Designing a nanobody against Prefoldin subunit 6

The target is Prefoldin subunit 6: MSLQAKLQTASAEFQKLQIDLARAVEARQKLDAQLSENELVKKEFAQLKPENAVFKLIGPVLVKQDQAEAKTNVETRLDFIRSEMSMSFPTQIKDIEGKQEKKKSELVQMQAALQQQAQQATGPSGP

The starting nanobody, numbered sequentially along its chain: QVQLVESGGGVVQPGRSLRLSCAASGFTFSETWMGWYRQAPGKQRELVASINSSGDYTNYADSVKGRFTISRDNSKNTMYLQMNSLKPEDTAVYYCAKELVIGGWMYFDYWGQGTQVTVSS

All structures and binding outcomes here are computed predictions rather than measurements.

Problem: How does the nanobody fare with W to E at position 33, in CDR1, and F to P at position 108, in CDR3?

Solution: The mutant ranks better and becomes the running best. W33 lies against target L57, whereas E33 has no stable partner. F108 rests on target N52, whereas P108 only grazes target A53. The contacts do not explain the gain, though proline may usefully stiffen the loop.

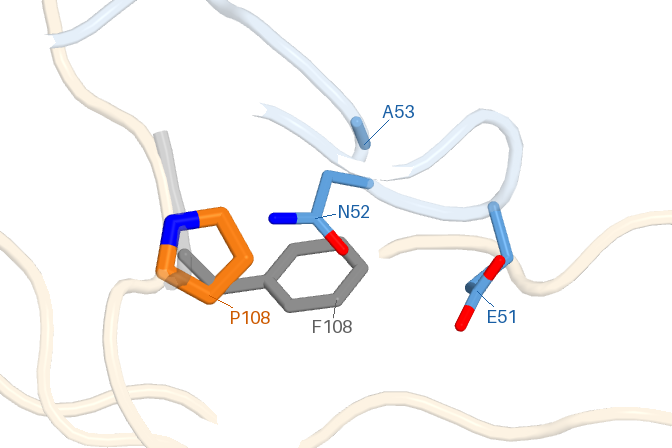
F to P at position 108 near target E51, N52 and A53, with the old side chain gray, the new one orange and target residues blue. The close-ups each come from a single predicted structure, whose polar contacts are dashed; the text follows the consensus of the predictions, so the two can differ.

Problem: What follows from Y to W at position 57, in CDR2, and Y to I at position 107, in CDR3?

Solution: The calculation favors the pair, and both mutations carry forward. Y57 touches target P60; W57 adds a hydrogen bond to that proline's backbone and reaches target L62, while binder N59 loses its own bond to P60. Y107 covers target E44, F45, L48 and V54, of which I107 keeps only F45. The broader tryptophan ring may help, but neither mutation is tested alone.

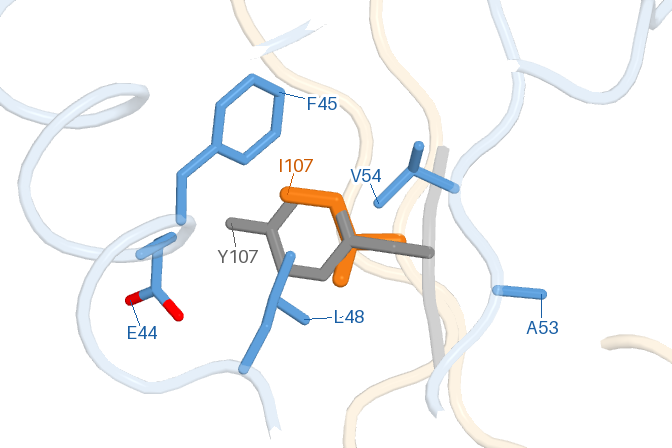
Y to I at position 107 near target E44, F45, L48 and V54.

Problem: What about N to W at position 59, in CDR2, with W to E at position 105, in CDR3?

Solution: This mutant ranks far worse, and the running best stands. N59 contacts target L62, while W105 nestles among target V41, F45, K56, Q65, A70 and V74. The mutant cannot be placed reliably, plausibly because a charged glutamate suits that largely nonpolar pocket poorly.

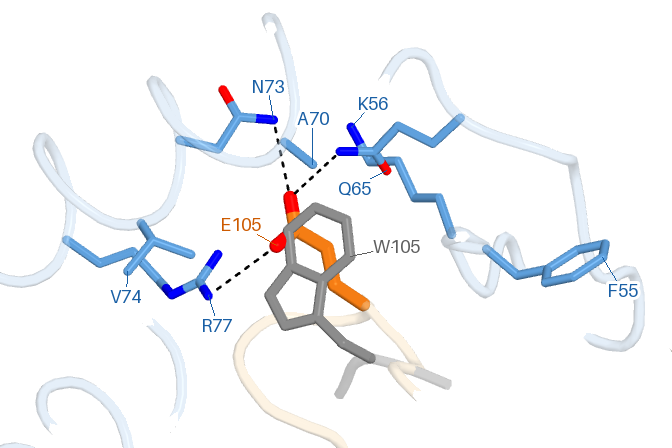
W to E at position 105 near target K56, Q65, A70 and V74.

Problem: How do S to L at position 50, in CDR2, and G to A at position 104, in CDR3, affect the ranking?

Solution: They are strongly disfavored and are dropped. L50 presses on target L62, which S50 only brushes. A104 keeps the glycine's backbone hydrogen bond with target L57 and adds contact with target K56. However, binder W57 loses target P60 and L62, suggesting that the added bulk displaces it.

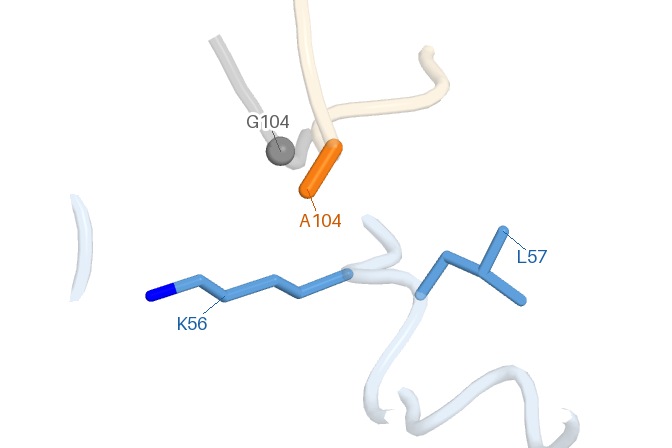
G to A at position 104 beside target K56 and L57.

Problem: What happens with N to L at position 59 and I to L at position 107?

Solution: The result ranks far worse and is set aside. L107 meets target F45 as I107 does, but L59 only skims target P60 and L62, where N59 sits against L62. Binder W57 also loses its hydrogen bond to target P60 and its contact with L62, so a loosened CDR2 may be responsible.

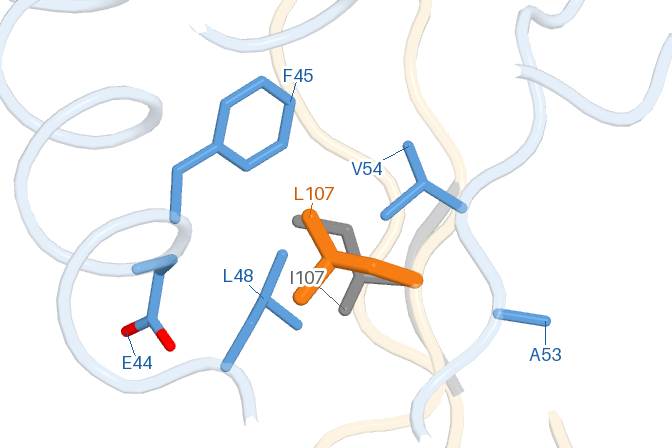
I to L at position 107 near target E44, F45 and V54.

Problem: Where does W to V at position 57, with G to N at position 103 in CDR3, place the design?

Solution: It ranks far worse, so neither mutation is kept. G103 lightly touches target E37 and V41, whereas N103 hydrogen bonds to target N38 and, through its backbone, K56. V57 retains none of the tryptophan's contacts with target P60 and L62, probably because valine is too short to reach them.

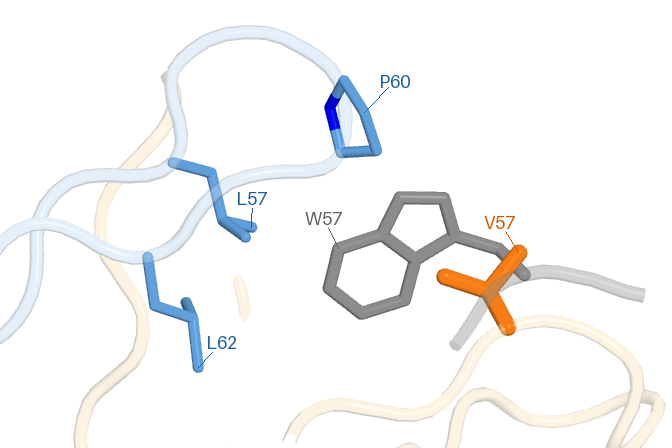
W to V at position 57 near target L57, P60 and L62.

Problem: What is the effect of E to Y at position 33 and I to Y at position 107?

Solution: The ranking is about level, and the running best keeps E33 and I107. Y33 grazes target L57, where E33 has no lasting contact. Y107 extends beyond target F45 to E44, L48 and V54 and hydrogen bonds to E44, while binder P108 loses target F55. A wider footprint need not mean a better ranking.

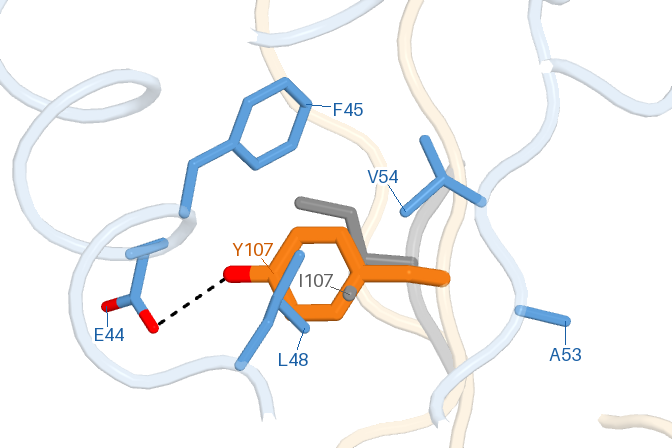
I to Y at position 107 near target E44, F45, L48 and V54.

Problem: How does the calculation treat L to Y at position 100 and W to I at position 105, both in CDR3?

Solution: It strongly disfavors them, leaving the running best unchanged. L100 leans on target E44 and W105 fills its pocket, but the mutant yields no trustworthy arrangement of the complex. Since isoleucine is nonpolar too, the pocket may need tryptophan's size and flat shape, although Y100 could share the blame.

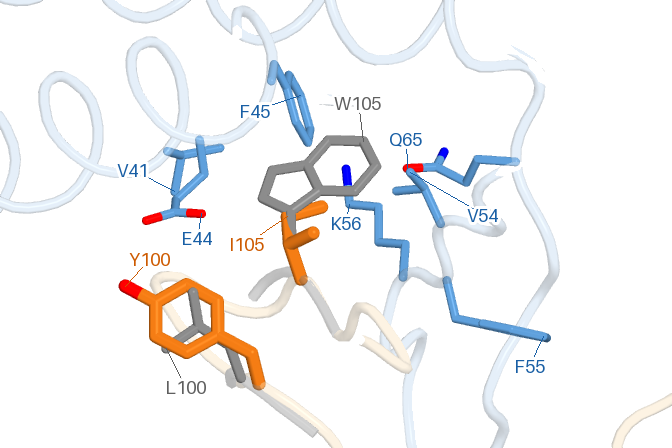
W to I at position 105 and L to Y at position 100 near target V41, E44, F45 and K56.

Problem: What comes of N to Q at position 59 and W to D at position 105?

Solution: The mutant ranks far worse and is discarded. Its placement is too uncertain to say what replaces the contacts of N59 with target L62 and of W105 with the pocket. Glutamine is a mild change from asparagine, so the likelier cause is a small, charged aspartate facing target V41, F45 and V74.

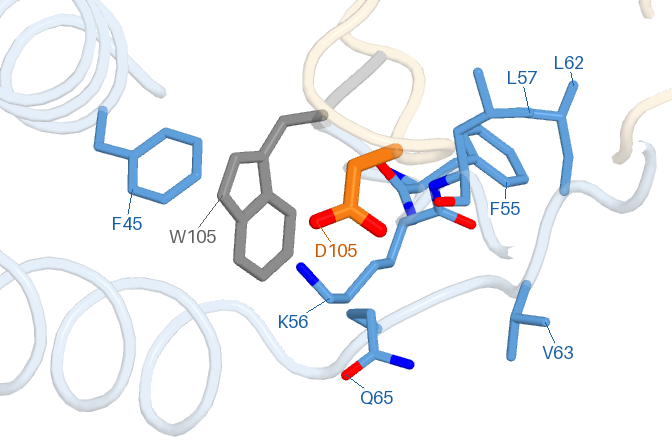
W to D at position 105, with the mutant laid onto the earlier pose, near target F45, F55, K56 and Q65.

Problem: How do S to W at position 50 and G to W at position 103 fare?

Solution: The pair is heavily disfavored and is not kept. Both original residues make only faint contact, whereas W50 lies on target L57 and L62, and W103 touches target Q34 and hydrogen bonds to E37 and K56. Yet binder Y37 loses target F55, and binder W57 loses target L62 and its bond to P60. The large rings may crowd out existing interactions.

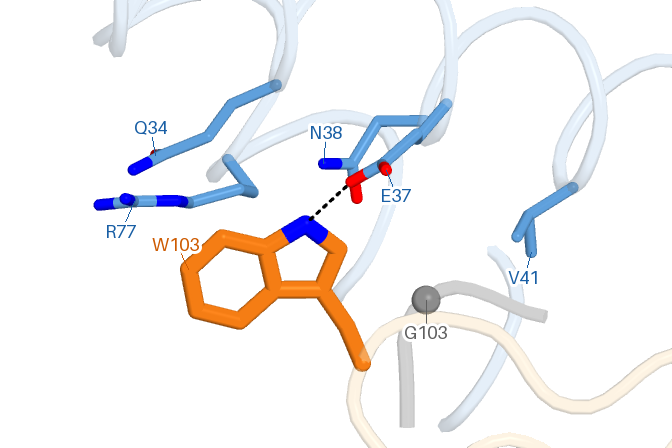
G to W at position 103 near target Q34, E37, N38 and V41.

Problem: What about S to V at position 50 with L to K at position 100?

Solution: This mutant ranks better and becomes the running best. V50 settles on target F55 in place of serine's light touch on L62, while K100 gives up leucine's contact with target E44. The nanobody shifts: its framework residues Y37 and Q44 meet target L48, with Q44 hydrogen bonding to the backbone there, while Y37 leaves target F55 and W57 leaves target P60. The gain may come from this new seating, with compact valine suiting the aromatic ring.

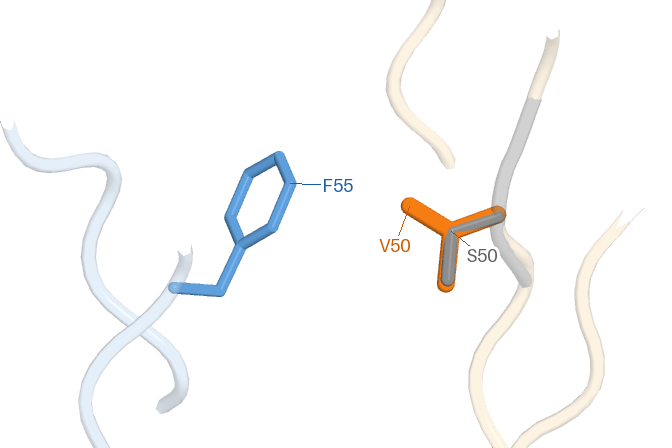
S to V at position 50 beside target F55, with the old binder laid onto the new pose.

Problem: What do I to F at position 102 and G to M at position 103, both in CDR3, do?

Solution: They rank far worse, and the running best stays. I102 covers target E37, L40 and V41 on a helix; F102 moves to V41, E44 and F45. M103 takes up target E37 and V41, where glycine only brushes E37. Binder K100 gains a salt bridge with target E44, but the nanobody moves and loses its framework contacts with target L48, which may matter more.

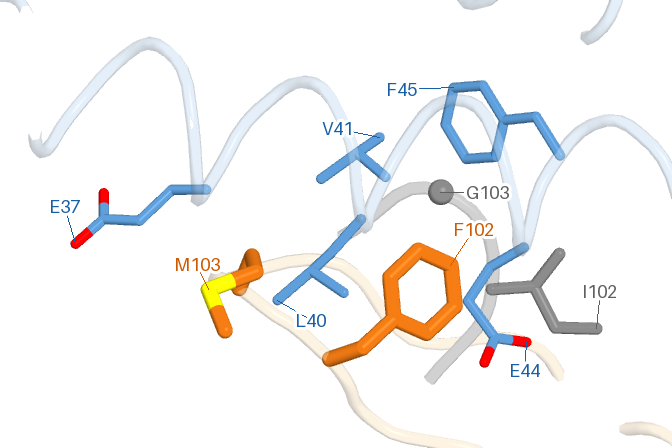
I to F at position 102 and G to M at position 103 near target E37, V41, E44 and F45, with the old binder laid onto the new pose.

Problem: How does the design respond to V to M at position 101 and M to I at position 106, both in CDR3?

Solution: It is strongly disfavored, so both mutations are dropped. M101 loses valine's contact with target L57. I106, like M106, hydrogen bonds to the backbone of target F55 and touches F55 and L62. The pose changes, and binder Y37 and Q44 again leave target L48, a possible reason for the decline.

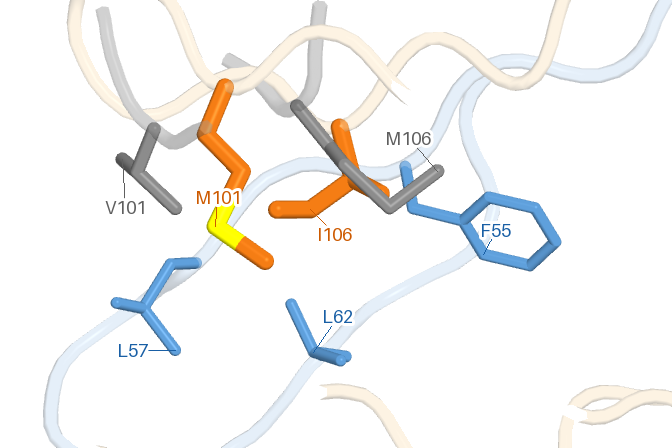
M to I at position 106 and V to M at position 101 near target F55, L57 and L62.

Problem: What if V to M at position 101 comes with P to K at position 108?

Solution: This combination ranks far worse and is not carried forward. Here M101 keeps valine's contact with target L57, and K108 skims target N52 and A53 where P108 skims E44. These local changes explain little, but the nanobody again shifts away from target L48. Methionine at 101 is suspect, though never tested alone.

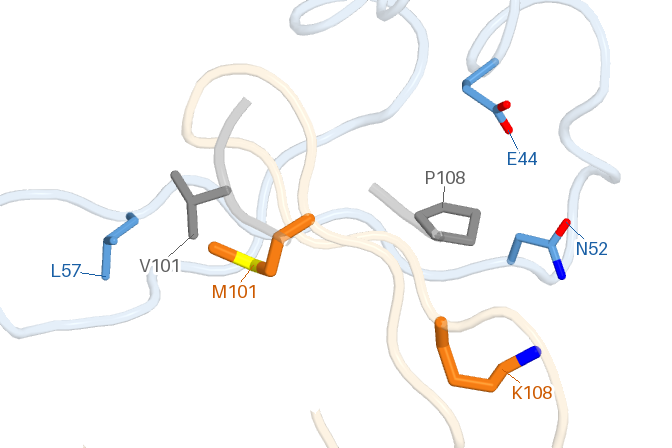
V to M at position 101 and P to K at position 108 near target E44, N52 and L57.

Problem: What results from W to L at position 105 and P to R at position 108?

Solution: The calculation strongly disfavors the mutant, and the running best holds. No dependable pose emerges. P108 hardly meets the target, while W105 spans a pocket including target V41, F45, V54 and V74, so leucine's failure to fill that space is the more plausible cause.

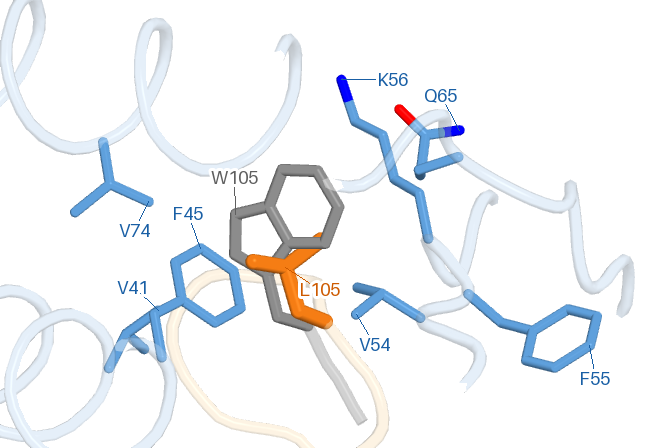
W to L at position 105 near target V41, F45, V54 and V74.

The overall best design carries E33, V50, W57, K100, I107 and P108. It ranks far better than the start, and its interface is predicted with moderate confidence.

Its sequence: QVQLVESGGGVVQPGRSLRLSCAASGFTFSETEMGWYRQAPGKQRELVAVINSSGDWTNYADSVKGRFTISRDNSKNTMYLQMNSLKPEDTAVYYCAKEKVIGGWMIPDYWGQGTQVTVSS

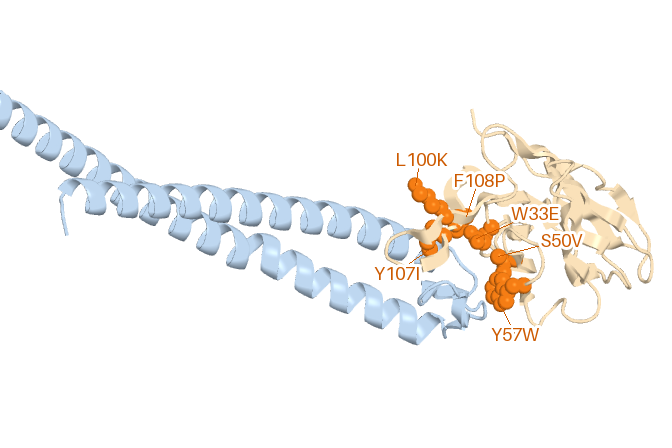
The final complex, with the target pale blue, the binder pale orange and side chains that differ from the start as orange spheres.

Against this target, the predictions favor an interface centered on the binder's CDR3. The large aromatic W105 occupies a pocket between the target's helices and strands, flanked by binder G104 and M106, whose backbones pair with target L57 and F55. Branched nonpolar side chains surround this core: binder V101 on target L57, I102 on target E37, L40 and V41, and I107 on target V41, E44 and F45. Tyrosine also appears tolerated at 107.

In CDR2, the predictions favor a compact V50, an aromatic W57 and N59 around target F55, with W57 also reaching L62. The framework contributes too: binder Y37 and Q44 hold target L48, and binder R45 forms a salt bridge with target E44.

The calculation disfavors mutants that replace W105, enlarge G103 or G104, shrink W57, put leucine or tryptophan at 50, or put methionine at 101. Because the mutations come in pairs, each of these cautions is an inference. Together they suggest avoiding new contacts that pull W57 off target L62 or the framework off target L48.